# A helical minibinder against phosphoribosyl-AMP cyclohydrolase

A serine on bacterial phosphoribosyl-AMP cyclohydrolase, an enzyme of histidine biosynthesis, offers hydrogen bonds at the lip of a hydrophobic pocket. Beside it runs a helix whose small nonpolar side chains are bordered by charged ones. Together they form the target site for a 65-residue minibinder. All structures and binding outcomes here are computed predictions of the interface and its quality, with no support from experiment.

Target sequence: MKKFTQVAIASLLIGGAVLPAAARQKDIDHSITETEVLVAQKAWCKALVDISAANASGGQEAAKALAEKVIDSAYAYQSGAVLFKPTLAASPQTFRTARDGALAYFVGGNPAFPNDTGFALKGWTKCEIQNSAVLIHRDTASTMGNVMFTGPDGKVTTVDKTWSFVKDDAGKLRIVVHHSSLPYASR

Starting binder: MKDLFEMLLELLDDNLTYEEFVEEFAEGVRIMRNFMGEDIVPPLSEEEAEELHKEFFEERKRRNQ

This is the structural model for those sequences.
Amino acid sequence: MKKFTQVAIASLLIGGAVLPAAARQKDIDHSITETEVLVAQKAWCKALVDISAANASGGQEAAKALAEKVIDSAYAYQSGAVLFKPTLAASPQTFRTARDGALAYFVGGNPAFPNDTGFALKGWTKCEIQNSAVLIHRDTASTMGNVMFTGPDGKVTTVDKTWSFVKDDAGKLRIVVHHSSLPYASR
Amino acid sequence: MKDLFEMLLELLDDNLTYEEFVEEFAEGVRIMRNFMGEDIVPPLSEEEAEELHKEFFEERKRRNQ
Repeated sequence: MKKFTQVAIASLLIGGAVLPAAARQKDIDHSITETEVLVAQKAWCKALVDISAANASGGQEAAKALAEKVIDSAYAYQSGAVLFKPTLAASPQTFRTARDGALAYFVGGNPAFPNDTGFALKGWTKCEIQNSAVLIHRDTASTMGNVMFTGPDGKVTTVDKTWSFVKDDAGKLRIVVHHSSLPYASR
Repeated sequence: MKDLFEMLLELLDDNLTYEEFVEEFAEGVRIMRNFMGEDIVPPLSEEEAEELHKEFFEERKRRNQ
């Protein structure tokens, strides 16, 4: 009995995917790698600069069209709220938990958000990331660090930024938390 | 496209062989396309990718020498 059981178990393991082993369900695993997080952060920076360039070449309408595609691909608004608190959102509309609020923050032009002038329309020429930490747990990753934005005059704006990402059922990485603020300046 | 290659270079190990570089770079491009959408970051032809891989592999070697 035990000898046959041991041989049968070994034969089943060699038989390949007789049952889906946990390691064989990579498409459903939702695991995130640090490389995926770091590439996603650089892609977000590229998108910001590209939206600024689209505004310069084709105006706010062109910038908005590109921002819509970026938001719809990179953020998880299709699955519910995204916890977005951007730096320049003025009270009382500081939380942009719905898609329209995020879009308005980046490109302005929405009467429901009258204080938004379009963060992505400011002519950013460079965007750089310095993570203080990257925390990965299965299908969730969070980063905390700085993002440095270079404007058209060469001045650099530094923000404190926290992102959280999840990998969805299609294996697509999406932003679910995006908090950004100016560093506290004690005087 | 070259701006995308430059951004990914910062993430790559300095010690890669050419074959490893091509694999790592292709993975970075796939991740970026997955995150940003295929319409925003279109795929490269085999010829375009090979030319850029060779260019940036040699440039990276020069930067590290």

The binder's first helix lies along target Leu38, Val39, Lys42 and Lys46. Its second helix places Phe35 in the pocket and ends beside the target's serine, Ser73. Each candidate carries substitutions in the best binder so far, called the reference.

## The lip of the pocket and the binder's outer positions

The modeled complex suggests that M7S/M36L tightens binding relative to the starting design. In the first helix, Met7 lies against target Lys42 and Lys46, whereas serine only grazes Lys42. At the end of the second helix, Leu36 keeps methionine's contacts with target Ala43 and Ala47 and its backbone hydrogen bond to Ser73. The less flexible leucine may be cheaper to immobilize, but the two effects cannot be separated. Both substitutions are carried forward.

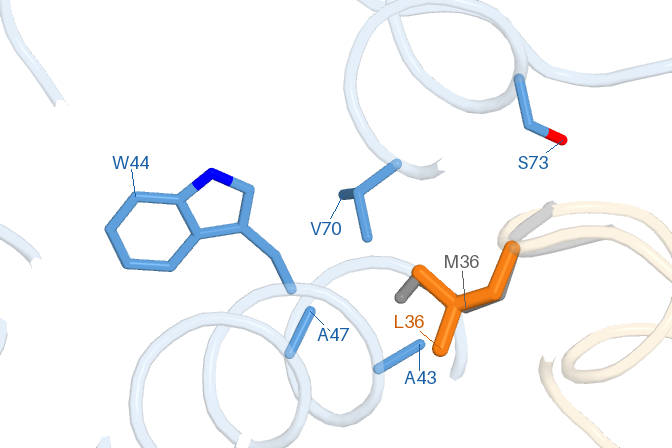
M36L near target Ala43, Ala47 and Ser73, with the old side chain gray, the new one orange and target residues blue. Throughout, dashed lines are the polar contacts of just the one model drawn; a bond that most other predictions lack is treated as absent in the text.

The E51A candidate, built from this reference, is predicted to be the stronger binder. Neither side chain at this third-helix position has a lasting contact with the target, so the effect is presumably indirect. Elsewhere, binder Arg30 gains a salt bridge to target Glu36 and binder Ile31 reaches target Thr35, while some packing against target Ala43 and Ala47 disappears. Ala51 joins the reference.

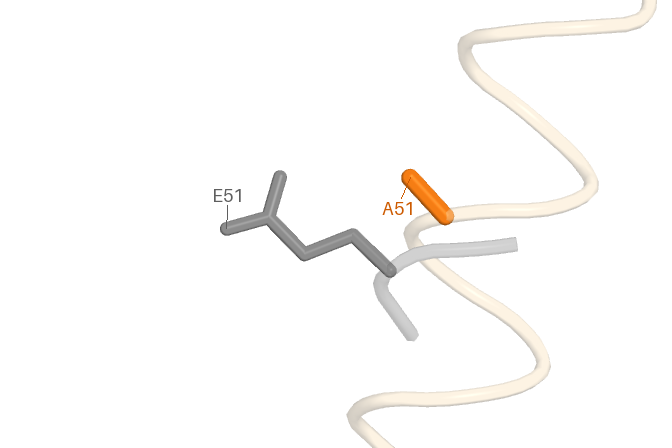
E51A, with the old binder laid onto the new pose and no target residue near enough to draw.

S7T/E24D has a neutral influence on predicted binding. Threonine, like serine, only brushes target Lys42, and position 24 in the binder's second helix stays clear of the target with either acid. These conservative changes leave the interface much as it was, and the reference stands.

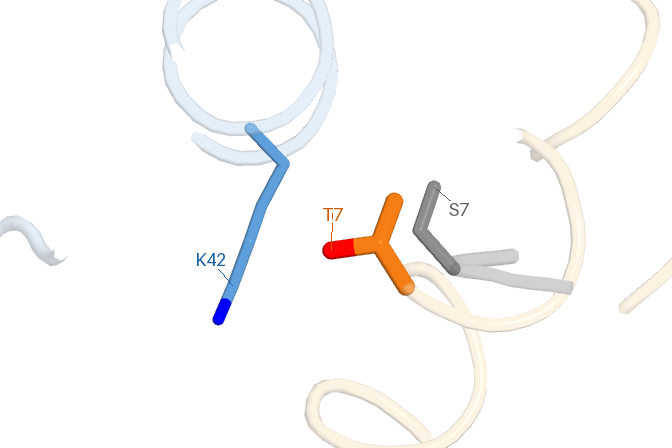
S7T beside target Lys42.

## The nonpolar face around target Val39

Modeling suggests that G28V/I40L loosens binding. Valine gives the second helix fuller contact with target Val39 than glycine does, and Leu40 in the following loop meets the same target residues as isoleucine: Leu66, Lys69 and Val70. However, binder Arg30 loses its salt bridge, and binder Asp3 no longer rests against target Lys46. Added bulk or altered branching may shift how the helices sit. Neither substitution is kept.

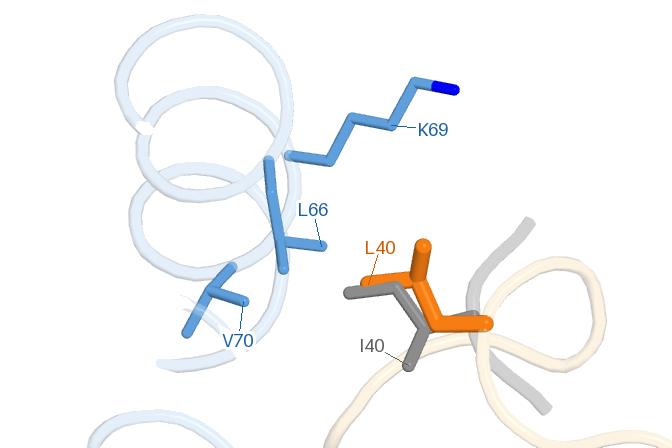
I40L against target Leu66, Lys69 and Val70.

Built from the same reference, L8P/L36I is predicted to be much the weaker binder. Leu8 covers target Val39, and proline gives up that contact. Ile36 touches target Ala43 and Ala47 but lacks the backbone hydrogen bond to Ser73. The pose shifts, taking binder Leu11 away from target Leu38, Val39 and Lys42. Proline cannot donate a helical hydrogen bond and β-branching restricts the backbone, so either helix could be disturbed. The candidate is set aside.

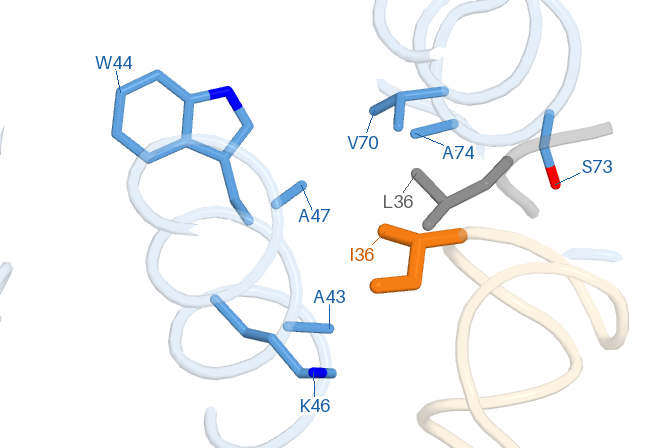
L36I among target Ala43, Ala47, Val70 and Ser73.

D3T/L11Y/G28S/R30F strongly disfavors binding in the model. In the first helix, Thr3 retains only a trace of aspartate's contact with target Lys46, and Tyr11 keeps target Leu38 and Lys42 but loses Val39. In the second, Ser28 skims target Thr35 and Val39, adding little over glycine, while uncharged Phe30 cannot replace arginine's salt bridge to target Glu36. Lost packing and lost charge pairing may both contribute, and the reference is unchanged.

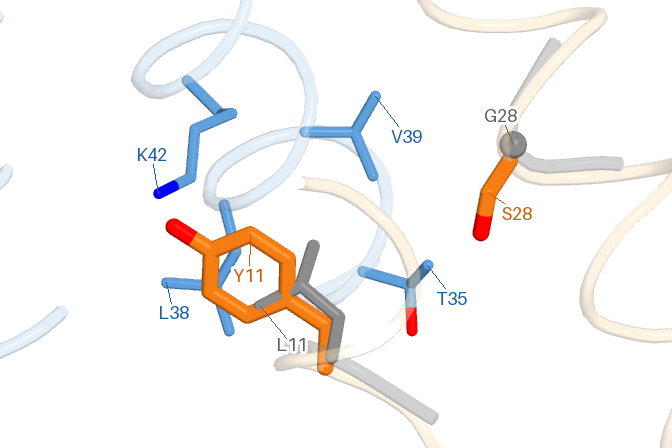
L11Y and G28S with target Thr35, Leu38, Val39 and Lys42.

## The binder's second helix and its neighbors

The prediction for L4W/I31F/N34Y/L36D is that it greatly loosens binding. No reliable pose emerges, so only the old contacts can guide interpretation. Binder Leu4 lies against target Lys46, and binder Ile31 against target Thr35, Glu36 and Val39. Binder Asn34 hydrogen-bonds to the target backbone at Gly171 and Leu173. Aromatic rings may crowd these sites, while Asp36 would put a charge where leucine covers target Ala43. None of these substitutions is retained.

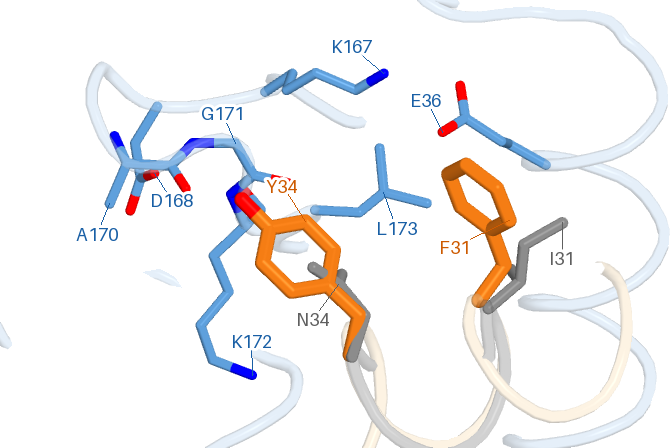
I31F and N34Y laid onto the earlier design's pose, near target Glu36, Gly171, Lys172 and Leu173.

The S7T/E24D/M32V/R60Y candidate is computed to bind more strongly than the reference. Thr7 now settles against target Lys42, and Asp24 just reaches target Lys3. Val32 has less contact with target Val39 than methionine does, and third-helix position 60 stays off the interface. Binder Leu4 gains target Lys42 and Ala43, although binder Leu11 loses target Val39.

Because S7T/E24D alone is neutral, the gain appears to need M32V, R60Y or both, possibly in concert with that pair. One reading is that a shorter residue at position 32 lets the first helix sit closer. This candidate becomes the reference.

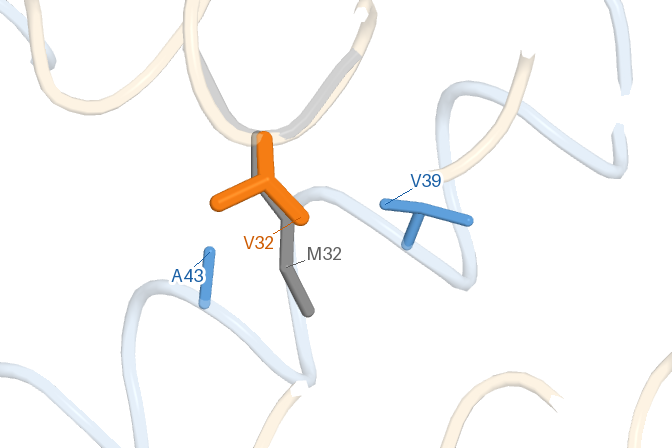
M32V beside target Val39 and Ala43.

D3Q/G28I/I31N/L36M disfavors predicted binding. Gln3 gives up aspartate's salt bridge to target Lys46, and Ile28, despite its size, makes as little contact with target Val39 as glycine. Asn31 keeps target Val39 but loses Glu36, which also parts from binder Arg30. Met36 regains target Ala47 but lacks the bond to Ser73. Since methionine makes that bond in the starting design, its loss probably depends on context. The broken polar contacts may explain the result, and the reference stays.

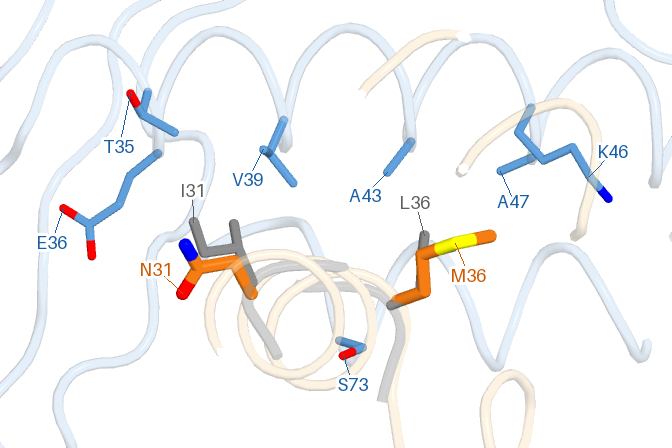
L36M and I31N with target Glu36, Val39, Ala43, Ala47 and Ser73.

Modeling indicates that I31R/V32L/F35I/L36Q loosens binding severely, and it yields no dependable pose. In the reference, Phe35 fills the pocket lined by target Ala40, Ala43, Trp44, Ala74, Phe165, Leu173 and Ile175. Isoleucine would probably leave part of it empty. Arg31 and Gln36 would bring polar groups toward target Val39 and Ala43, and Leu32 would add bulk nearby. No single substitution can be blamed, and all are dropped.

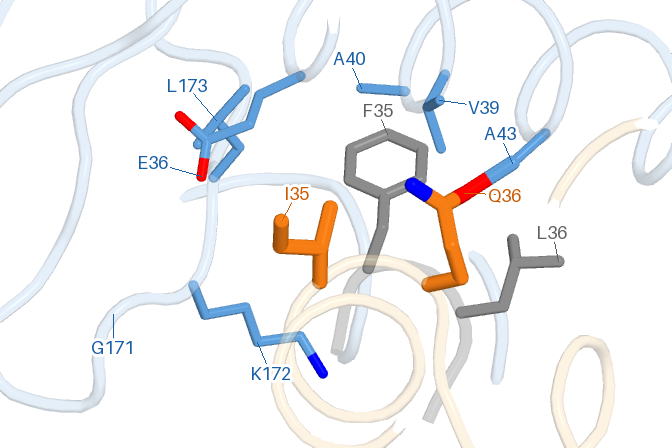
F35I and L36Q with target Val39, Ala40, Ala43 and Leu173.

The candidate carrying I31R alone is predicted to be a far weaker binder than the reference. Arginine still lies against target Glu36 and Val39, as isoleucine does, but forms no salt bridge with the glutamate. Instead, the bridges from binder Arg30 to target Glu36 and from binder Asp3 to target Lys46 both vanish. A nearby acid evidently does not guarantee a home for a cation. This site seems to suit a compact nonpolar side chain, and Ile31 remains.

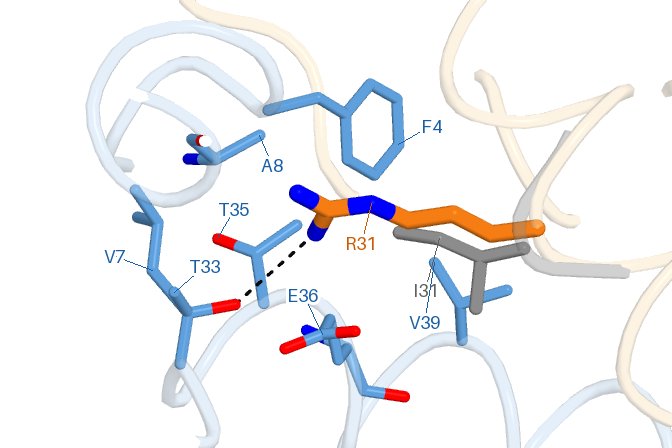
I31R near target Thr35, Glu36 and Val39.

## The pocket and its flanks

L11Y by itself disfavors binding in the model. Leucine contacts target Leu38 and Lys42. Tyrosine keeps both and adds target Phe4, Val39 and a backbone hydrogen bond with Lys3. Other binder residues also engage the target's amino terminus. The contacts do not explain the decline, which shows that a more extensive interface need not be a better one. Leu11 is retained.

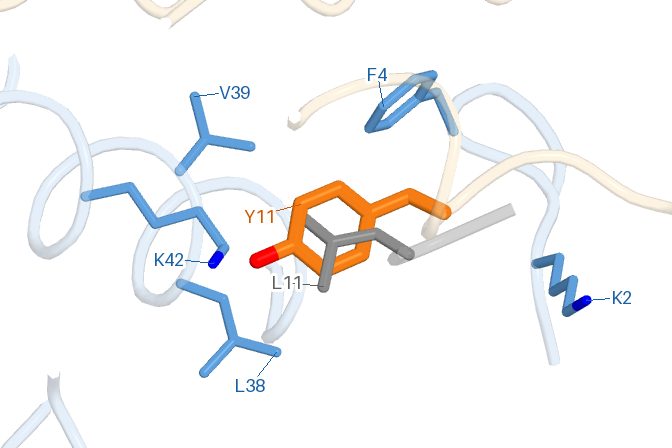
L11Y among target Lys2, Phe4, Leu38, Val39 and Lys42.

The calculation suggests that F35I/L36I sharply loosens binding, and the binder cannot be placed with confidence. In the reference, Phe35 occupies the pocket, Leu36 covers target Ala43, and both make backbone hydrogen bonds to target Ser73. The replacements are still hydrophobic, so shape is the likely problem: adjacent β-branched residues may neither fill the pocket nor preserve the end of the helix. Their separate costs are unknown, and neither is kept.

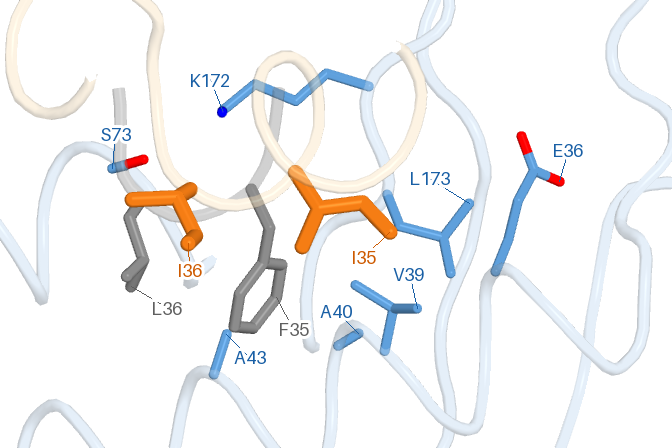
F35I and L36I with target Ala40, Ala43, Ser73 and Leu173.

Made from the same reference, D3E/D24W is expected to be a much weaker binder. Glu3 keeps aspartate's charge but loses the salt bridge to target Lys46 and lies near the like charge of target Asp50. Trp24 exchanges a glancing contact with target Lys3 for packing against Phe4, while binder Leu4 leaves target Lys42 and Ala43. A misplaced charge, the bulky ring or both may unseat the first helix. The reference holds.

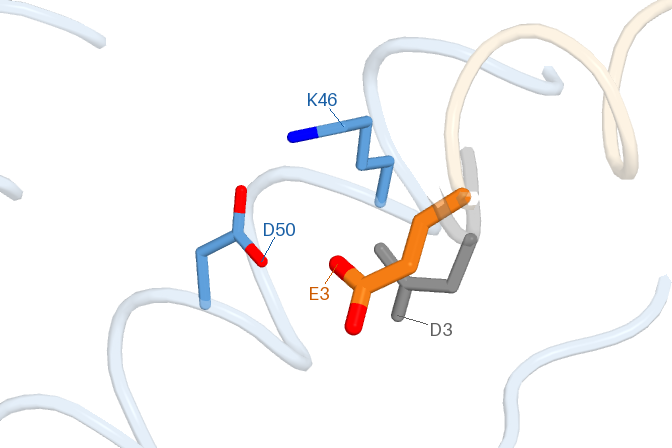
D3E near target Lys46 and Asp50.

## The binder's loop and framework

I40F, in the loop after the second helix, disfavors predicted binding. Isoleucine rests on target Leu66, Lys69 and Val70. Phenylalanine loses Lys69 and extends to target Lys46, Ala47 and Asp50. The ring may be too large for the original patch, reaching charged surface that suits it poorly. Ile40 stays.

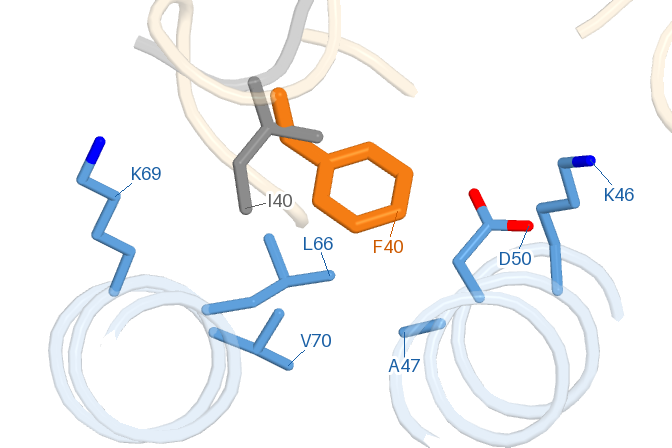
I40F with target Lys46, Ala47, Asp50, Leu66, Lys69 and Val70.

The modeled complex suggests that F25M loosens binding. Neither residue at this second-helix position maintains contact with the target, yet binder Asp3 loses its hold on target Lys46 and binder Leu4 leaves target Lys42. Phe25 may brace the binder's own fold and thereby position the first helix. The substitution is not adopted.

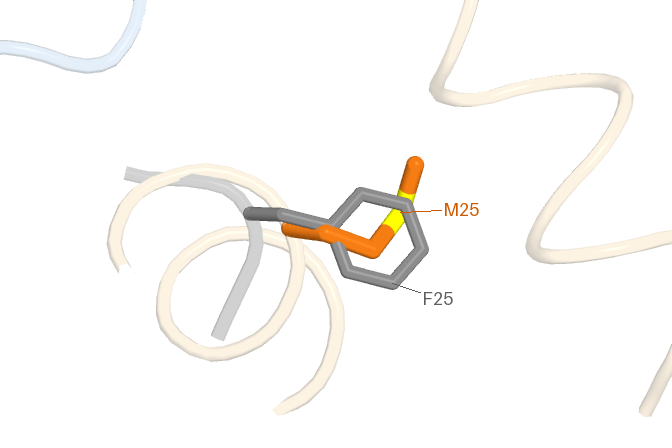
F25M, with no target residue near enough to draw.

## The interface as a whole

The best design is the S7T/E24D/M32V/R60Y candidate. It differs from the start by M7T/E24D/M32V/M36L/E51A/R60Y and is predicted to bind far better, with a confidently modeled interface.

Final binder: MKDLFETLLELLDDNLTYEEFVEDFAEGVRIVRNFLGEDIVPPLSEEEAEALHKEFFEEYKRRNQ

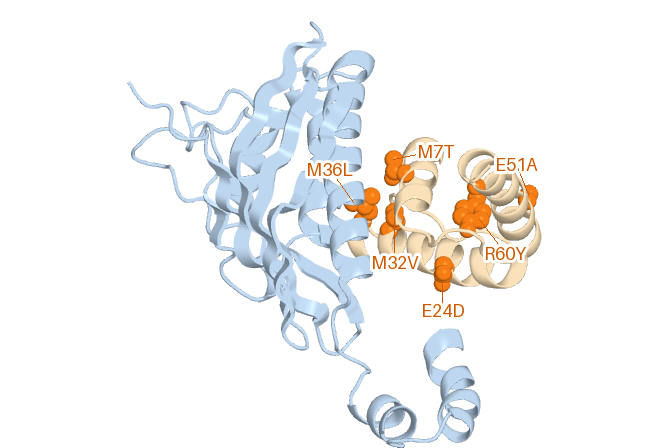
The final complex, with the target pale blue, the binder pale orange and side chains that differ from the start as orange spheres.

The predictions favor an aromatic anchor surrounded by aliphatic side chains. Binder Phe35 fills the pocket and Leu36 covers target Ala43, while their backbones and that of binder Gly37 bond to target Ser73. The evidence for both side chains comes from combined substitutions. Single substitutions support the binder's Ile31 over arginine, Leu11 over tyrosine and Ile40 over phenylalanine. Binder Leu4, Thr7 and Leu8 complete the face along the target helix.

Around this center, the favored design pairs binder Asp3 with target Lys46, binder Glu10 with target Lys42 and binder Arg30 with target Glu36, while binder Asn34 bonds to the backbone of a target strand. Away from the interface, the binder fares better with Phe25 than methionine and with Ala51 than glutamate.

The predictions count against candidates with proline in the first helix, isoleucine at the anchor, β-branched or polar residues at position 36, or anything larger than glycine at position 28, although each is seen only alongside other substitutions. Overall, they favor a filled pocket, compact nonpolar neighbors and intact salt bridges over added bulk.